Nanobody side chains against a bacterial acetyltransferase

A surface that mixes charged, aromatic and small nonpolar side chains poses a chemical problem: a binder must cover the greasy parts while compensating polar groups for the water they lose. The surface here, mostly strands and loops, belonged to [ribosomal protein bS18]-alanine N-acetyltransferase from Pseudomonadota, and the binder was a 123-residue nanobody. All structures and binding effects below were inferred by computation, not observed in experiments.

Target sequence: MSAVFEVRHSLRPMLETDLPRIHRIEQASYDYPWSLGNFTDSLRTGYCMWVREAEGEVVGYYAMAAAAGEAHLLNLTIAPLWRRHGLGRDLLRHCLERACDHRAENLFLEVRTSNTAAIELYRSSGFVDLAVRRAYYPSRVGREDALVMKKDLMC

Starting nanobody: QVQLVETGGGLVQAGGSLRLSCVASGGTFNFFYMGWFRQAPGKERDFVAGINLLTDNTYYQDSVKGRFTISRDNAKNTVYLQMNSLKPEDTAVYYCKAGGLNLLFKGSRYDVWGRGTLVTVSS

Folding the sequences together gives this model.
């Protein structure tokens, strides 16, 4: 069995039939989750949408938009019971490879400043802080800042 | 909360020009992208032009490249769309959008939309 086959067997394009499971993971993961409609619209718009499978079920996913030499990571999520096993880093690596397939020169993302785990993942993956968007996200006690991060892609 | 107000729409003959303005007001201007979308009768809202406010990179739908130019004035929290060599197929309501990193596509629920301004291009 080749290493290429083993690396790729758990990652595949997202299908509309995945959305009930994905939406359950999303709702369990965030105080302000994407709606089912947000996922549906993203698929139908043609965003780069992928799922990670493990043990016969979806355990992670991402959404990326790419156009005009830029890519934007819109959502990257690992199911709660599967976190801290390196799956987030693996999924991000796959996303970076797909951004290069789309000829992106940069990958941008925004993240809640309170999401220290995601920020650690992104910084250790070569993203740098670019800007802070104050009071961008809703929160339980008002609004929360967004950190904008960028990675220059060496494709 | 930030509001976007578009101005500059109207009736123009084919081959003519219009300049649309989008002024952001009513809050802290904290957006990464601004851009223009348009909606012709019976059609979905389509991307026209956008600008990344962090890099000044600009983006255009293929059908408007070379005819339309997006620009900004940060001091006035304003984005402009200069539309030259207008064609009847450019007839639409033009909407300004400000938002996060997915400005090039419709979709983010944290984005702000203007009310739109009608552009009519007569033959």

Numbering ran sequentially along each chain, without an antibody scheme. Every change was made in the binder and compared with the baseline, the best design up to that step.

Step 1. N30I changed a CDR1 asparagine that hydrogen-bonded to the backbone of target R134. The variant was predicted to be a weaker binder than the baseline. It had no reliable pose to inspect, but isoleucine's side chain cannot form hydrogen bonds, which probably mattered.

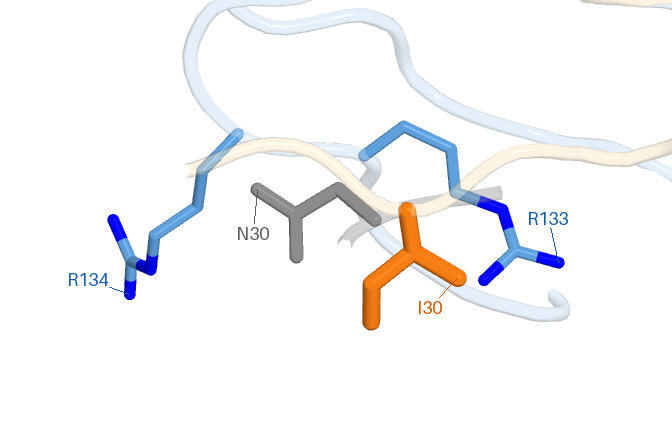
N30I beside target R133 and R134, with the old side chain gray, the new one orange and target residues blue. These views use one predicted model apiece and draw its polar contacts as dashes; a bond that most other predictions lack is treated as absent in the text.

Step 2. T55V changed a CDR2 threonine that grazed target E70 and F108. Bearing it, the binder was expected to bind with about the same strength. Valine still grazed F108, suggesting that the threonine hydroxyl had contributed little. T55 stayed.

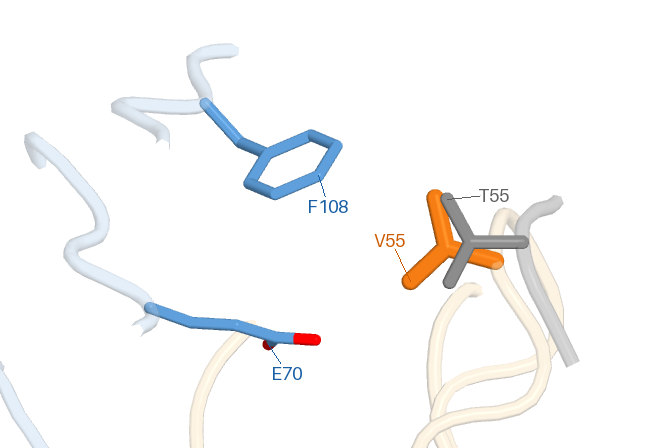
T55V with target E70 and F108.

Step 3. Y59E changed a CDR2 tyrosine that lay against target A68 and E70 and hydrogen-bonded to the latter. The change decreased predicted affinity. No dependable pose emerged; plausibly, trading a ring for a carboxylate both removed packing and repelled E70.

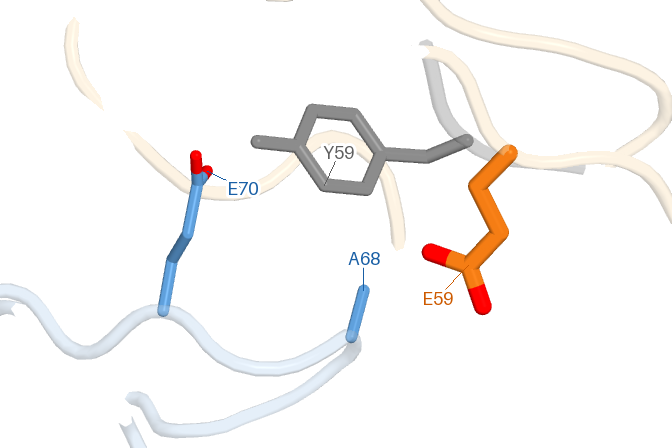
Y59E with target A68 and E70.

Step 4. N57D changed another CDR2 hydrogen-bond partner of target E70. Against the baseline, the computed outcome was a loss. The complex could not be modelled with confidence. Aspartate resembles asparagine in shape, so the likely cause was a donor becoming a negative charge beside E70.

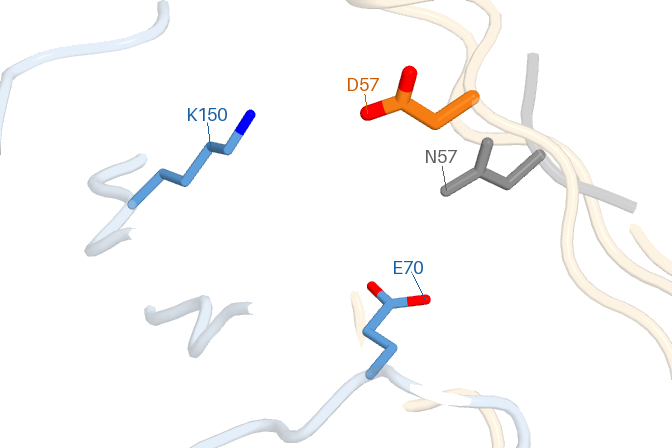
N57D with target E70 and K150.

Step 5. G100N changed a CDR3 glycine that only brushed target E110 and Y136. Predicted affinity turned out much higher, and this became the baseline. The pose shifted, and N100 lay against target R133, hydrogen-bonding to it through backbone and side chain. Binder N102 gained a bond to target E70, while N57 and Y59 lost theirs. A side chain here probably filled unused space and helped reseat the loop.

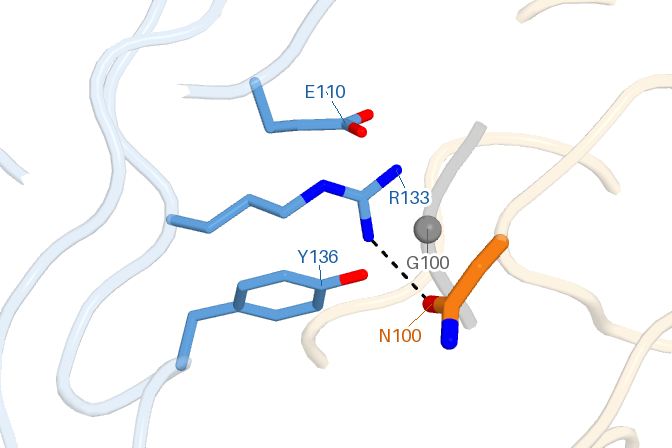
G100N with target E110, R133 and Y136.

Step 6. F32S and L54E came together: F32 in CDR1 had rested on target R133 and V148, and L54 in CDR2 on target L130. The variant was modelled as about equally effective and was not kept. S32 hydrogen-bonded to R133, while E54 formed a salt bridge with it and still touched L130. These polar contacts may have offset the lost ring.

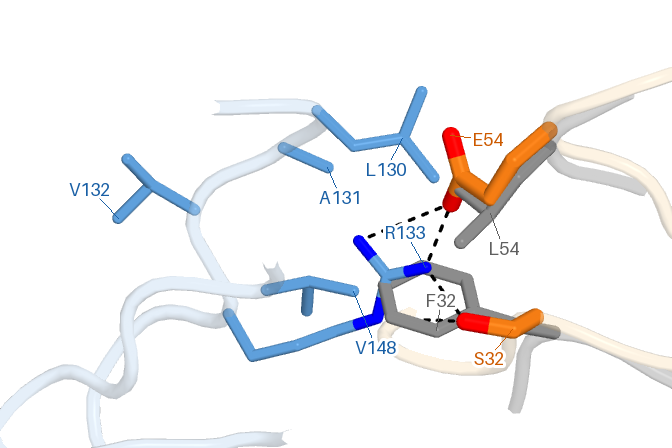
F32S and L54E with target L130, A131, V132, R133 and V148.

Step 7. F32N alone replaced that same ring on target R133 and V148. With it, the binder's predicted strength was essentially unchanged. Asparagine hydrogen-bonded to target E110 and R133, so polar bonding could apparently substitute for aromatic packing here. F32 remained.

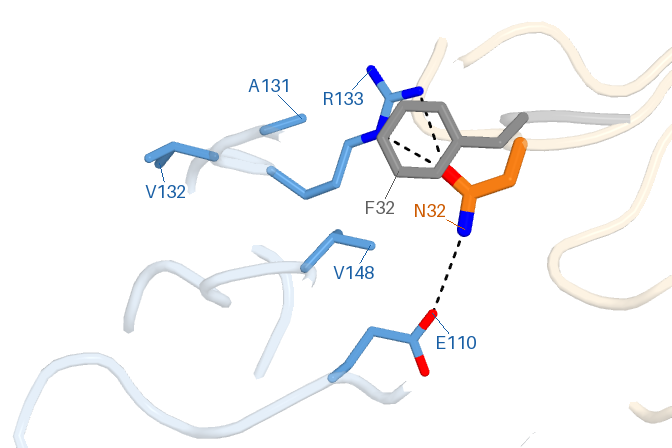
F32N with target E110, A131, V132, R133 and V148.

Step 8. F31R changed a CDR1 residue that now only skimmed target R133. The change did not appreciably alter computed affinity and was set aside. Arginine found no lasting partner, suggesting that this position had become peripheral.

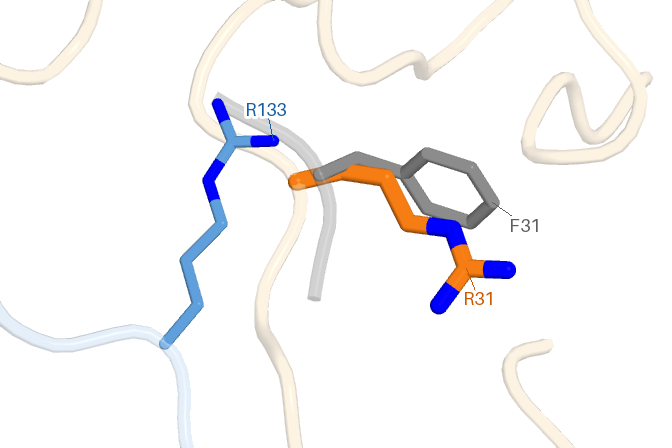
F31R with target R133.

Step 9. L101G removed a CDR3 side chain that sat against target H72 and L74. The predicted outcome was a large loss, with no trustworthy pose. Glycine presumably left a hydrophobic patch uncovered and made the loop more flexible.

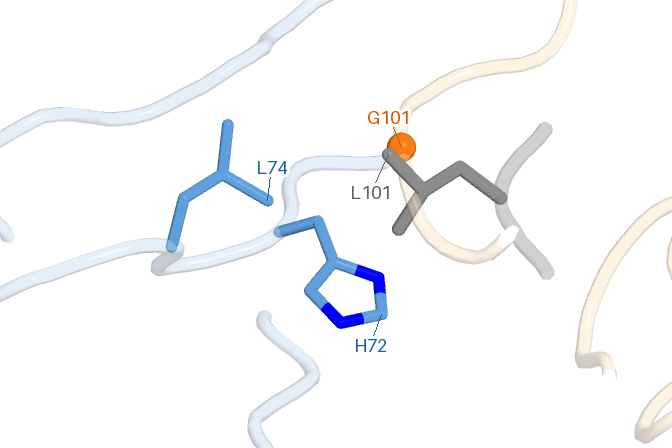
L101G with target H72 and L74.

Step 10. F31L and L104E changed two marginal contacts, F31 with target R133 and L104, in CDR3, with target A67 and A68. Modelled affinity turned out much lower. Both replacements stayed marginal, and binder F105 lost contact with target H72. A charge beside two alanines could have been costly, but neither change was tested alone, and the contacts poorly explained so large a drop.

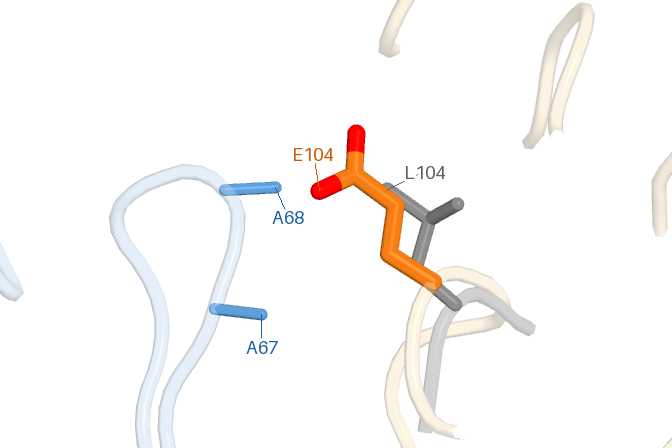
L104E with target A67 and A68.

Step 11. G107S changed a CDR3 glycine that lightly touched target T45 and Y47. The variant was predicted to bind about as well as the baseline, which stood. Serine made no persistent target contact, so its hydroxyl apparently had nothing to add.

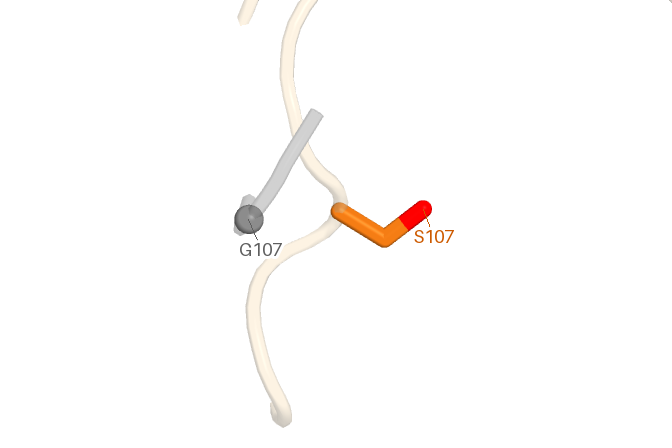
G107S with the old binder laid onto the new pose, and no target residue near enough to draw.

Step 12. F105L changed a CDR3 ring lying on target A65, A66, A67 and H72. Bearing leucine, the binder was expected to bind more strongly, and it became the baseline. L105 kept the three alanines but left H72, while binder N102 gained contact with A67 and a hydrogen bond to its backbone. The smaller side chain may have let the loop settle closer.

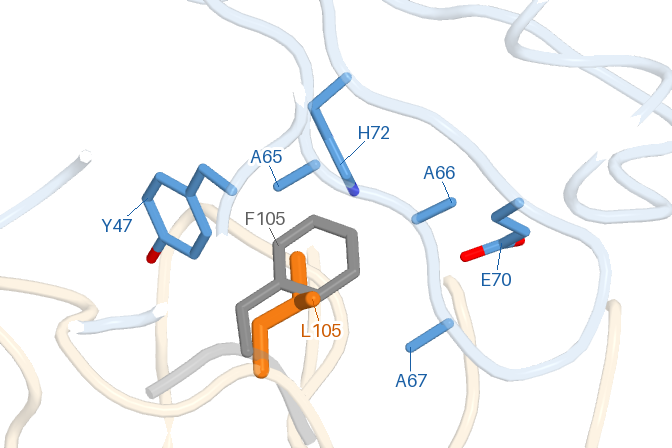
F105L with target Y47, A65, A66, A67, E70 and H72.

Step 13. Y33H changed a CDR1 tyrosine that both pressed against and hydrogen-bonded to target E70 and H72. The change lowered predicted affinity. Histidine scarcely reached E70, and binder N100 loosened its hold on target R133. The shorter ring probably could not bridge tyrosine's two partners.

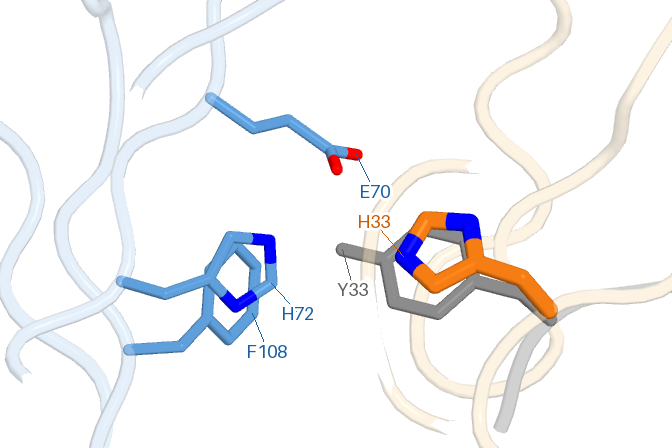
Y33H with target E70, H72 and F108.

Step 14. N100Y changed the asparagine that, in this baseline, engaged target R133 and hydrogen-bonded to target Y136. The computed outcome was a wash, so N100 stayed. Tyrosine gave up R133 and leaned on Y136 instead. Occupying this space therefore seemed to matter more than any particular hydrogen bond.

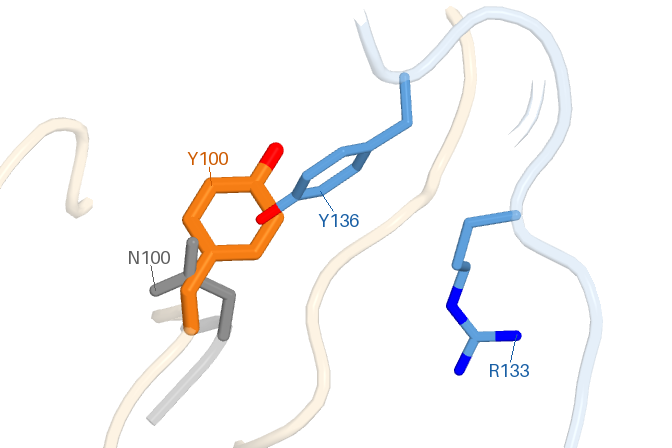
N100Y with target R133 and Y136.

Step 15. T55I and L105I came together: T55 now rested on target F108, and L105 on target A65, A66 and A67. Predicted affinity turned out higher, and both entered the baseline. I55 covered target L130 as well as F108, and I105 added target Y47 and H72 to the alanines. Broader nonpolar packing was the likely reason, though the credit could not be divided.

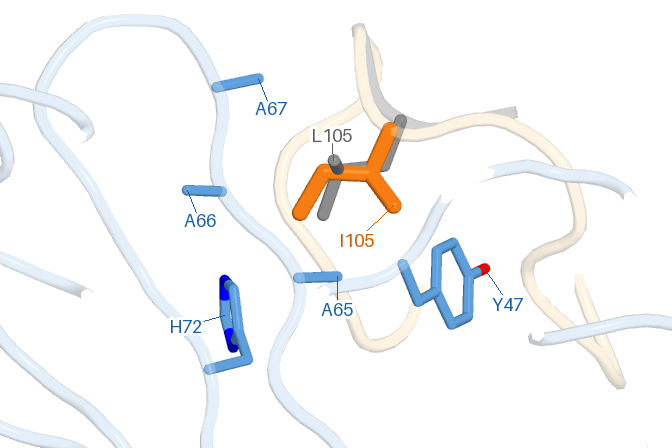
L105I with target Y47, A65, A66, A67 and H72.

Step 16. Y59V and N102S changed a tyrosine lying on target A68 and a CDR3 asparagine hydrogen-bonded to target A67, E70 and H72. The variant was modelled as a weaker binder. V59 still met A68, whereas S102 only grazed A67, A68 and H72. The lost hydrogen bonds were a plausible cause, although N102S was never isolated.

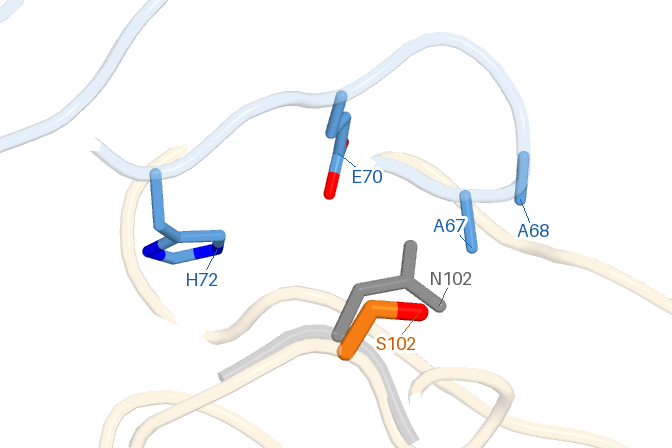
N102S with target A67, A68, E70 and H72.

Step 17. F32E and N52R changed the ring on target R133 and V148 and a CDR2 asparagine hydrogen-bonded to target E70. Bearing both, the binder was predicted to bind far less strongly. E32 formed a salt bridge with R133, and R52 another with E70. However, binder Y33 lost its bond to target H72, and binder I55 and Y59 lost packing. Crowding by arginine or the cost of dehydrating the charges may have outweighed the ion pairs.

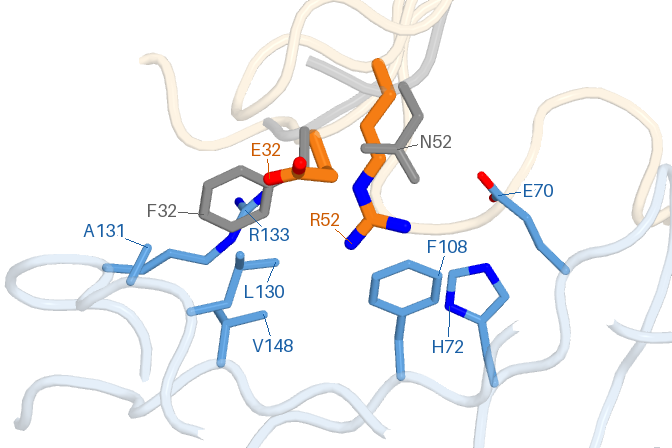
F32E and N52R with target E70, H72, F108, L130, A131, R133 and V148.

The best design was that of step 15, carrying T55I, G100N and L105I. It had a confidently modelled interface and was predicted to bind far better than the start.

Final nanobody: QVQLVETGGGLVQAGGSLRLSCVASGGTFNFFYMGWFRQAPGKERDFVAGINLLIDNTYYQDSVKGRFTISRDNAKNTVYLQMNSLKPEDTAVYYCKAGNLNLLIKGSRYDVWGRGTLVTVSS

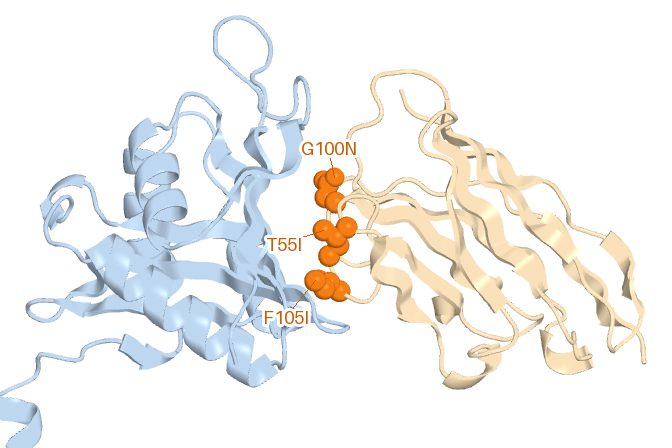
The final complex, target pale blue and binder pale orange, with side chains that differ from the start as orange spheres.

The predictions favored neutral hydrogen-bond donors around target E70, supplied by binder Y33, N52, N57 and N102, with Y33 long enough to bond to target H72 too. They favored aliphatic side chains on the nonpolar patches: L101 on target H72 and L74, leucine or isoleucine at binder 105 over target A65 to A67, and, less certainly, I55 on target F108 and L130. Near target R133, they favored keeping binder N30 for its bond to the R134 backbone and filling binder 100 with asparagine or tyrosine, while binder 32 accepted either a ring or an amide.

They disfavored acidic residues at binder 57 and 59, near target E70, and shrinking binder Y33 or L101. Neither variant with new salt bridges improved predicted binding, so a snug fit appeared to be a better guide here than opposite charges alone.